# A nanobody on the helical face of a plasmid stabilization protein

The surface covered by this nanobody was mostly helical, with nonpolar side chains flanked by charged ones and a single strand residue at its edge. It belonged to a plasmid stabilization protein from Asticcacaulis, possibly one domain of it. Every structure and every statement about binding below came from computation rather than measurement.

Target sequence: MRLIFATAARDDLRSIGEYIAEDNPTRAITFVAELVTAAKALIIAPYAFALMPRYERSGIRRKPYKRYVIFYRVEDNKIVVIHILNSAQDHEALLLPDT

Starting nanobody: QVQLQESGGGLVQAGGSLRLSCAASGRTSDIFAYGWFRQAPGTEREFVAAILLIVDSTYYADSVKGRFTISIDKAKNTVYLQMNSLKPEDTAVYYCAALSVSYEQPGTFYWGQGTQVTVSS

Modelled complex:
């Protein structure tokens, strides 16, 4: 089982890190590492987290981590992290723009 | 599990340039980030620059922004710090650091032995 960060998820991580680094570069490094570690832990238990409510057919699951949510899908022999978004955002608009 | 070896330090006049190198060996596949830190005598080790590999982000301390550039040659597992417009205040021992991230070994920092940079006026 492999873990892959989609382009959008890598962009999310970059934006999160850059925001923190304005005030605390060392904390930006360690926090982005925490998010990556939380995502890598999915390899051990790919189905441990619930499908996105009302959009279960999408196959998108959500793993919370602090003020963020890791959105991912299990595909064949890989886990694809699709987005890492702040808990307060409208996730449906970003993840499912035509639904 | 990761060894880091710095090189490229030395004596340089103010306004000059140096390029530091850091060769990584061992279990480098789990490295999430490389960084450069520095320490002058009687001071705490301070952050200089970092590069995060997954997202290709770079961070710099305010005191070096615009003058220093971190980069990596992934094929050689070698990280560089290009230091331009050097000032006497940049005089320190410069340390390479690596942060390893895996679900087998969570968050571990590895450090090199350091290389001396001396900037004379």
């Amino acid at each position: 089982m492999r873990l892959i960060f989609a382009t959008a998820a890598r962009d999310d991580l970059r934006s999160i890190g850059e925001y923190i680094a304005e005030d605390n570069p060392t904390r930006a490094i360690t926090f982005v590492a925490e998010l990556v570690t939380a995502a890598k832990a999915l390899i051990i238990a790919p189905y441990a987290f619930a499908l996105m409510p009302r959009y279960e057919r999408s196959g998108i699951r959500r793993k919370p981590y602090k003020r963020y949510v890791i959105f991912y899908r299990v595909e064949d022999n890989k886990i694809v992290v699709i987005h890492i978004l702040n808990s307060a955002q409208d996730h449906e608009a970003l993840l499912l723009p035509d639904t | 599990q990761v060894q880091l070896q710095e090189s490229g330090g030395g004596l340089v006049q103010a306004g000059g340039s140096l390029r530091l190198s850091c060769a990584a060996s061992g279990r480098t596949s789990d490295i999430f980030a490389y960084g450069w830190f520095r320490q002058a005598p009687g001071t705490e080790r301070e952050f200089v620059a970092a590069i995060l590999l997954i997202v290709d982000s770079t961070y710099y301390a305010d005191s070096v922004k615009g003058r220093f550039t971190i980069s990596i040659d992934k094929a050689k597992n070698t990280v560089y710090l290009q230091m331009n417009s050097l000032k006497p205040e940049d005089t320190a021992v410069y340390y390479c650091a690596a942060l390893s991230v895996s679900y087998e070994q969570p968050g571990t920092f590895y450090w090199g032995q350091g290389t001396q940079v001396t900037v004379s006026s």

Numbering runs sequentially along each chain, with no antibody scheme applied. Replacements were always in the binder, and each candidate was built from and compared with the reference, the best design up to that point.

At the start, the binder's CDR1 loop lay over target Val32, Ala33 and Val36. CDR2 stretched from target Phe5 to Ile29, and CDR3 from Thr37 to Ile44.

## CDR2 and the helical face

The predicted affinity of F32Y+L52P+I54Y came out far behind that of the starting design. Both tyrosines kept their predecessors' partners, but Pro52 lost the leucine's contact with target Val32. Binder Ser57 gained a hydrogen bond to target Glu18, while binder Val55 lost its packing on target Arg10 and its backbone hydrogen bond to Arg14. Proline restricts the backbone and may have distorted the loop.

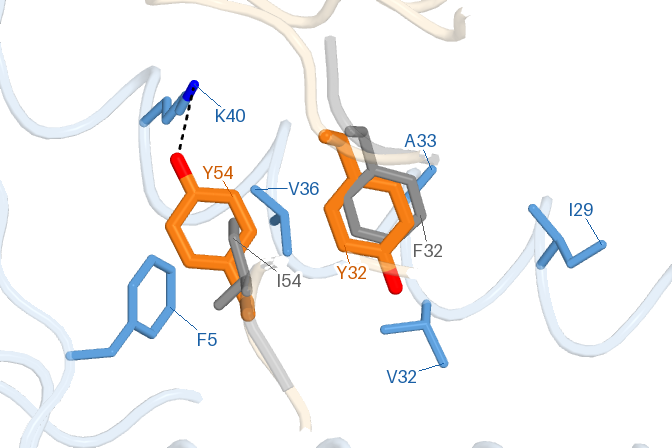
F32Y and I54Y near target Phe5, Val32 and Val36, with old side chains in gray, new ones in orange and target residues in blue. In every panel, a dashed line is a polar contact in that particular model; the text follows the consensus of the predictions, so the two can differ.

Next came L52V+Y59A, and modelled affinity worsened sharply. Binder Tyr59 had covered target Gly17, Ala21, Ala28 and Ile29, whereas alanine touched nothing consistently. Position 52 switched from target Val32 to Ile29. Small target side chains leave room for a ring to lie flat, so removing it probably left that patch exposed.

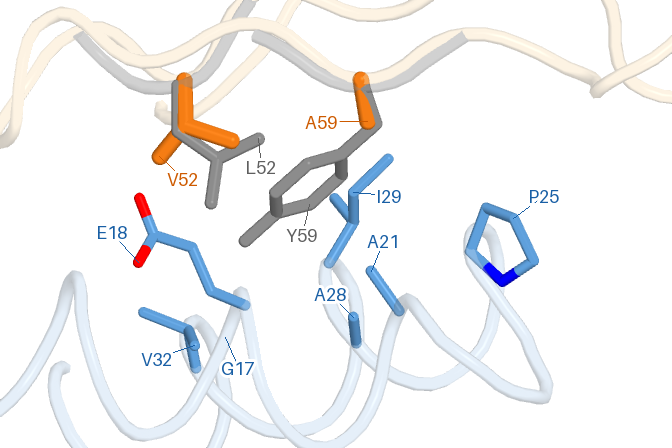
Y59A and L52V beside target Gly17, Ala21, Ala28, Ile29 and Val32.

A50V+Y103N was predicted to weaken binding. Val50 still met target Ile29, but Asn103 only grazed the helix where tyrosine had rested on target Ile43 and Ile44. A short polar amide covers such side chains poorly. CDR2 contacts shifted too, with binder Tyr59 leaving target Ile29, so either replacement could have contributed.

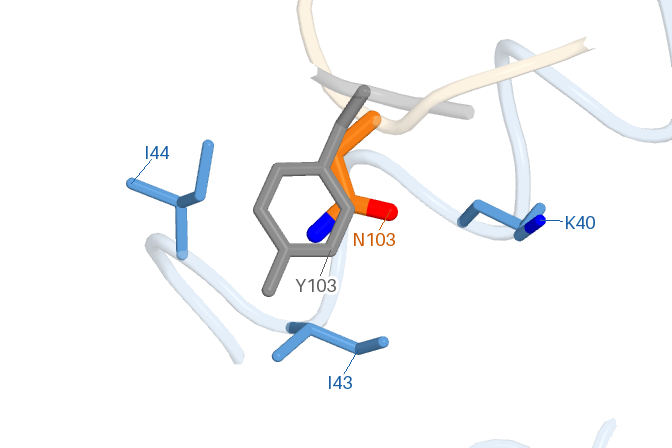
Y103N near target Lys40, Ile43 and Ile44.

With L52N+Y59W+V101T, the binder's computed grip loosened greatly. No reliable binding geometry emerged, so new contacts could not be read. Two nonpolar contact residues had become polar and the ring over target Ala21 had grown, but these effects could not be separated.

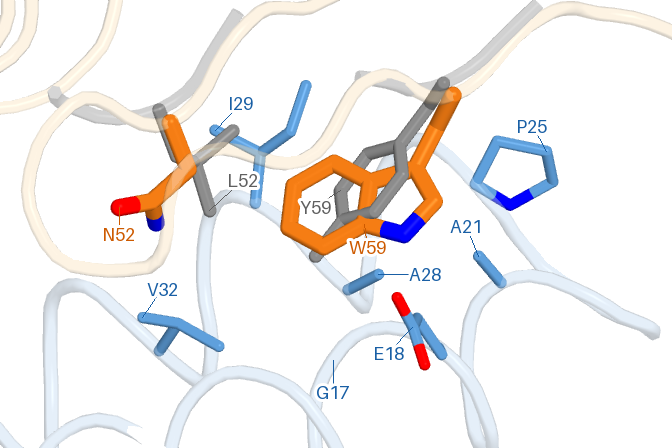
Y59W and L52N with target Gly17, Ala21, Ile29 and Val32.

## The edge at target Phe5 and Arg14

The predicted affinity of I54L+T58I came out ahead, and this candidate became the reference. Leu54 kept the contact with target Phe5 but gave up Val36, and position 58 made no lasting contact before or after. Binder Val101 gained target Ala33 and lost its backbone hydrogen bond to Lys40. The contacts did not explain the gain, though leucine's different branching may have suited the loop.

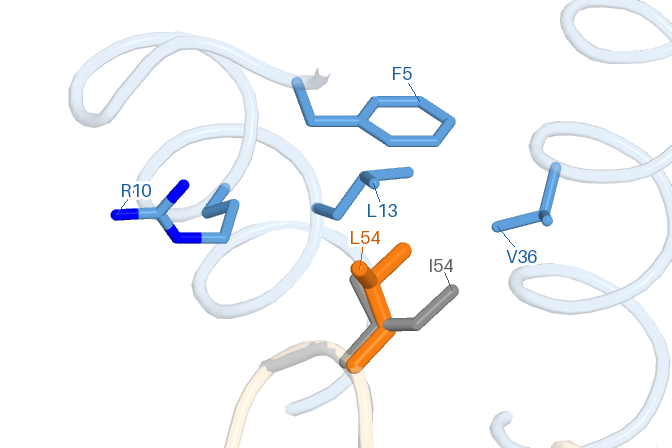
I54L among target Phe5, Arg10, Leu13 and Val36.

For L54W+Y59N, modelled affinity fell steeply, and the complex had no dependable arrangement. Tryptophan may have been too bulky beside target Phe5, while asparagine lacked the tyrosine's broad face for covering Ala21 and Ala28.

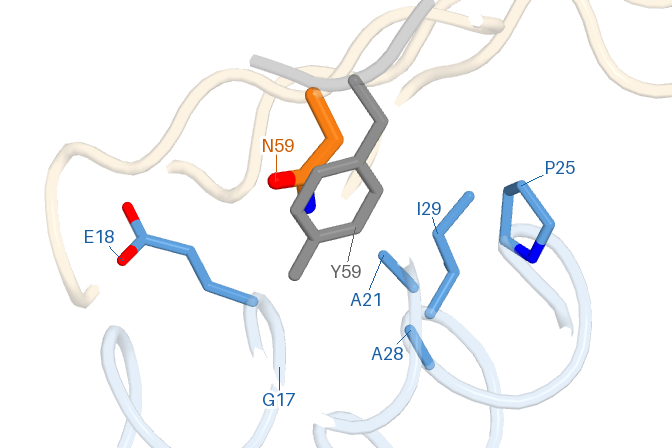
Y59N beside target Gly17, Ala21, Ala28 and Ile29.

A33G+V55H was predicted to weaken binding greatly, again leaving the binder's placement uncertain. Binder Ala33 had only brushed target Ile29, but Val55 had packed against target Arg10, Leu13 and Arg14. A polar ring may have fitted poorly there, and glycine may have made CDR1 more flexible.

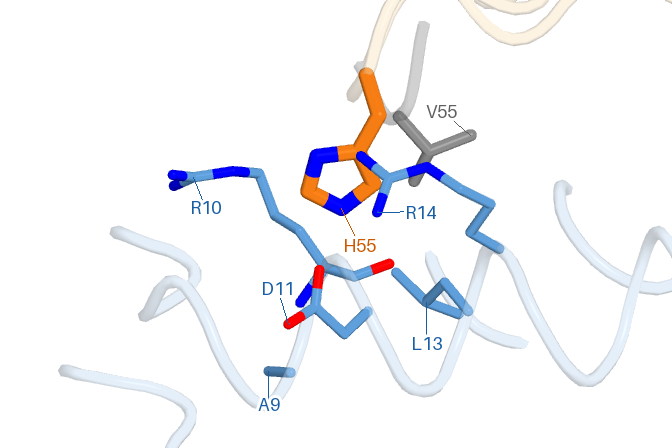
V55H near target Arg10, Leu13 and Arg14, with the variant laid onto the earlier design's pose.

L54A+F109M loosened the computed grip considerably. Ala54 no longer reached target Phe5 and merely skimmed Arg10, while Met109 lost the phenylalanine's contact with target Thr30. Binder Val55 also slipped off target Arg10. Reduced coverage at two separate sites plausibly accounted for the loss.

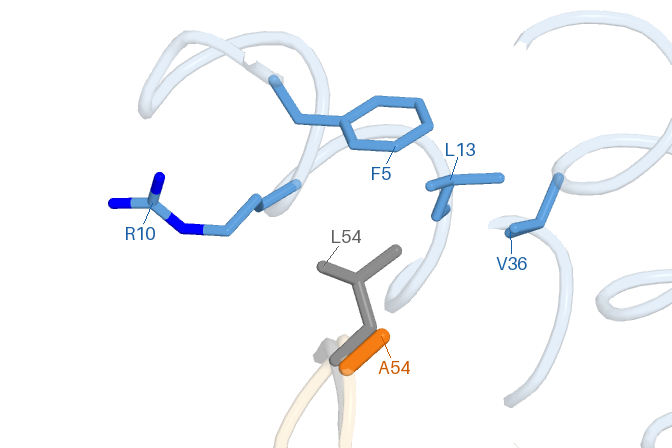
L54A with target Phe5, Arg10, Leu13 and Val36.

## CDR1 and the loops on either side

The predicted affinity of A33F+Y103D fell far behind the reference, with no trustworthy model of the complex. Binder Tyr103 had been resting on target Lys40 and Ile44. Aspartate might in principle pair with the lysine, but offered little nonpolar surface, and phenylalanine may have crowded binder position 33.

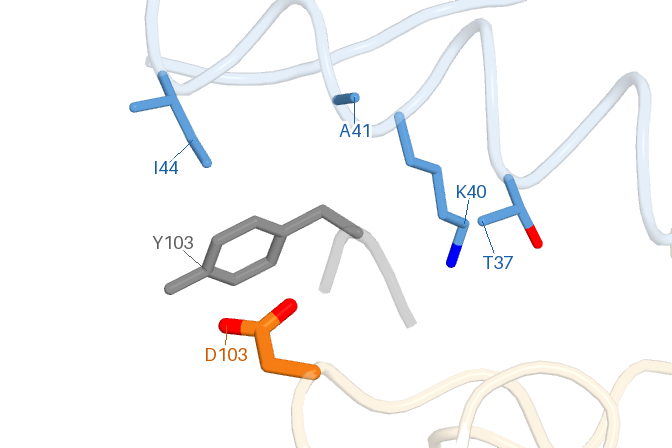
Y103D near target Lys40 and Ile44, with the variant laid onto the earlier design's pose.

With F32I+V55E+P106L, modelled affinity worsened greatly and no convincing placement was found. Binder Pro106 had made no regular contact, but Phe32 had covered target Val32, Ala33 and Val36. Glutamate might seem a match for target Arg10 and Arg14, yet valine had been packing there, with Leu13 as well. Any charge attraction was insufficient in this combination.

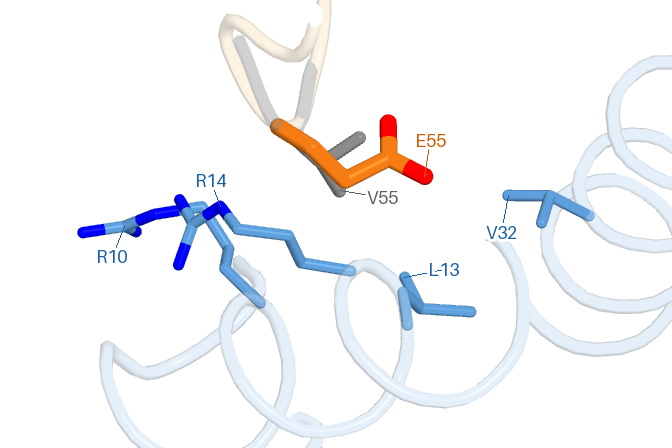
V55E near target Arg10, Leu13 and Arg14, with the variant laid onto the earlier design's pose.

L52F+V55G+F109D was predicted to weaken binding severely, and the binder sat differently. Phe52 lay on target Gly17, Glu18 and Ala21, away from the leucine's partner Val32. Gly55 and Asp109 made only glancing contacts. Removing two nonpolar side chains while enlarging a third apparently undid the original fit.

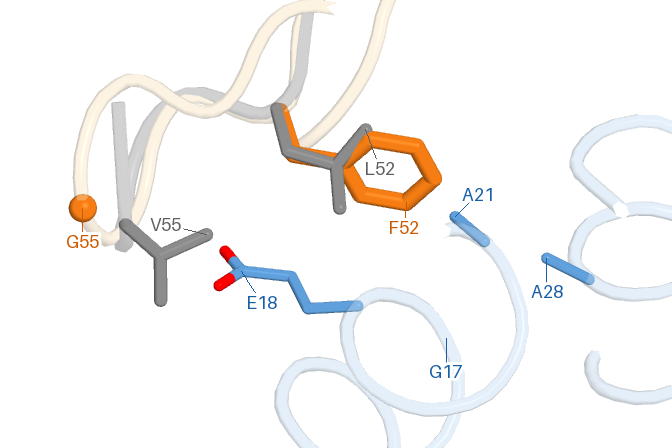
L52F and V55G near target Gly17, Glu18 and Ala21, with the old binder laid onto the new pose.

F32W+V101I+S102A left the computed grip much looser. Trp32 held target Val32 and Ala33 but lost Val36, and Ala102 lost serine's faint touch on target Thr37. Ile101 left target Ala33, packed on Val36, Thr37 and Lys40, and restored the backbone hydrogen bond to Lys40. These contacts hardly explained so large a drop, though larger side chains may have strained the fit.

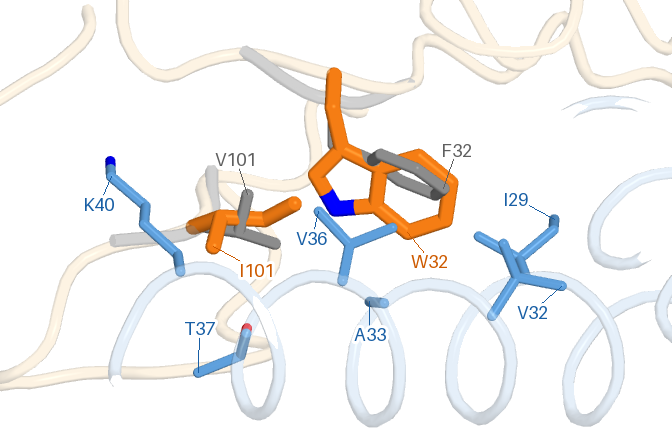
V101I and F32W over target Val32, Ala33, Val36, Thr37 and Lys40.

The predicted affinity of F32R+L54I came out far behind. Arg32 gave up phenylalanine's nonpolar packing and brought a positive charge close to target Lys40. Ile54 traded target Phe5 for Val36 and a backbone hydrogen bond to Arg10. Since isoleucine had occupied this position at the start, arginine was the likelier main cause.

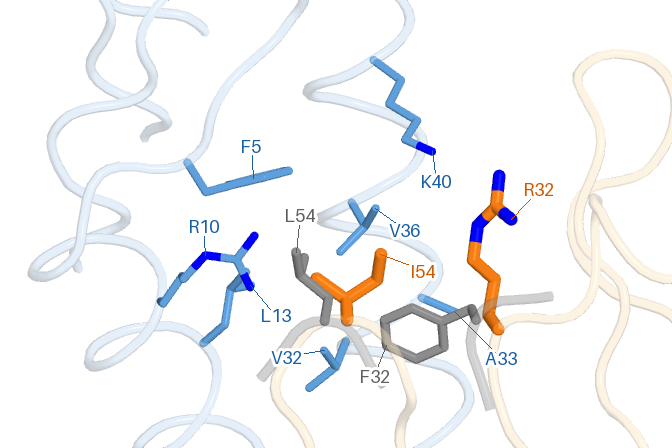
L54I and F32R with target Phe5, Arg10, Val32, Val36 and Lys40.

## CDR3 and the tip of CDR2

For V55I+Q105R+G107P, modelled affinity improved, making this the reference. Ile55 kept all of valine's contacts, including the backbone hydrogen bond to target Arg14. Arg105, like glutamine, scarcely reached target Thr37. Pro107 packed on target Ala33 and Thr37 where glycine had made no stable contact, and binder Leu99 and Val101 gained target Ala33 and Val36 respectively. Proline may have steadied CDR3 against the helix, though its share was not isolated.

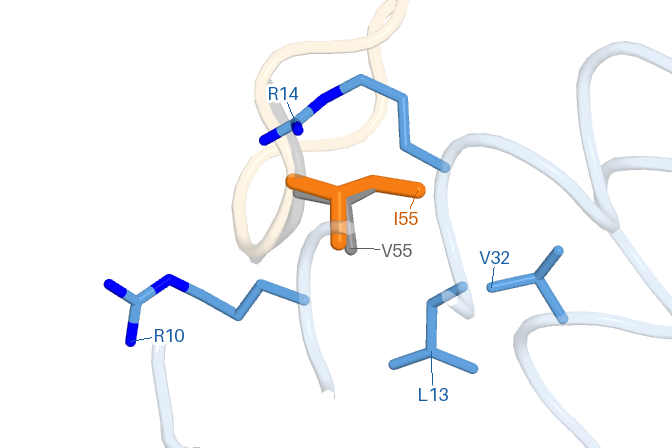
V55I against target Arg10, Leu13 and Arg14.

Y103I+F109W was predicted to leave binding about unchanged, so the reference stood. Ile103 kept target Lys40 and Ile44 and added Ile43, while Trp109 kept target Thr30 and added Ile29. Both sites seemed to accept another sizeable hydrophobic side chain, although opposing effects could have cancelled.

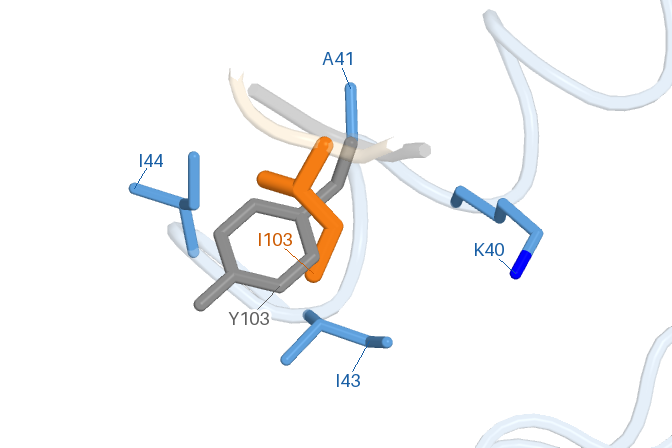
Y103I beside target Lys40, Ile43 and Ile44.

L54V+Y59L+V101I loosened the computed grip. Val54 fell short of target Phe5, Leu59 retained only target Ala21 from the tyrosine's patch, and Ile101 merely skimmed the helix. Binder Pro107 also lost target Thr37. All three replacements were nonpolar, which suggested that shape mattered as well as hydrophobicity.

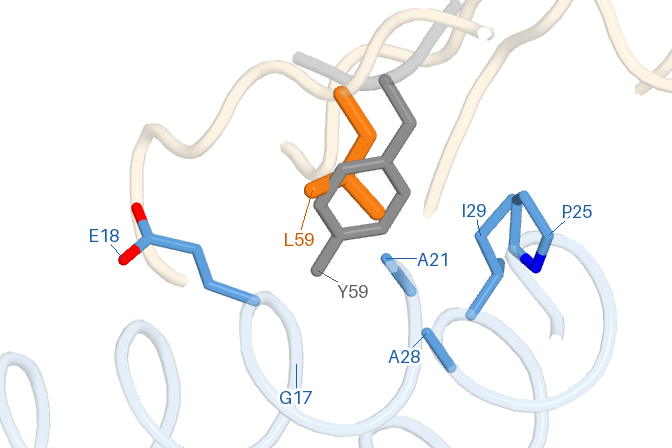
Y59L near target Gly17, Ala21, Ala28 and Ile29.

## What this surface asked of a binder

The best design carried I54L+V55I+T58I+Q105R+G107P. It was predicted to bind far better than the starting nanobody, with a confidently modelled interface.

Final nanobody: QVQLQESGGGLVQAGGSLRLSCAASGRTSDIFAYGWFRQAPGTEREFVAAILLLIDSIYYADSVKGRFTISIDKAKNTVYLQMNSLKPEDTAVYYCAALSVSYERPPTFYWGQGTQVTVSS

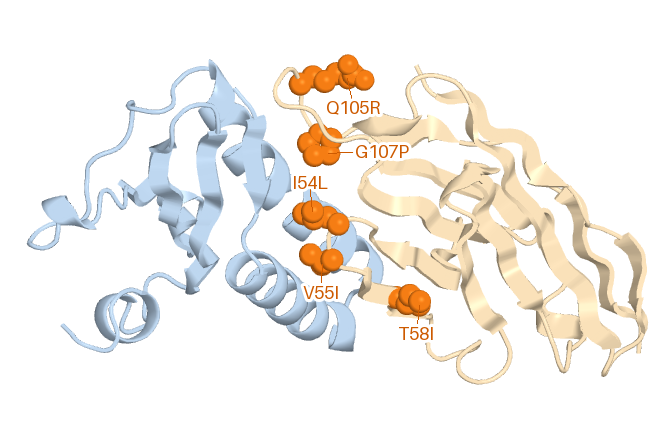
The whole final complex, with the target in pale blue, the binder in pale orange and side chains that differ from the start as orange spheres.

The predictions favored closely fitted nonpolar coverage, though replacements always came in groups, so preferences at single positions remained inferences. Binder Phe32 suited target Val32, Ala33 and Val36, and binder Tyr59 suited the patch around target Gly17, Ala21 and Ala28. Every candidate that replaced either ring fared worse. Binder Phe47, Ala50 and Leu52 gathered around target Ile29.

At the CDR2 tip, the models favored leucine at 54 against target Phe5, and a branched aliphatic residue at 55 against target Arg10, Leu13 and Arg14, with the backbone hydrogen bond preserved. In CDR3, they favored Leu99, Val101 and Pro107 along the helix around target Ala33, with sizeable hydrophobic residues at 103 and 109.

The predictions argued against trimming these side chains, adding bulky rings at binder positions 52 and 54, or exchanging packing residues for polar or charged ones, even beside an opposite charge on the target.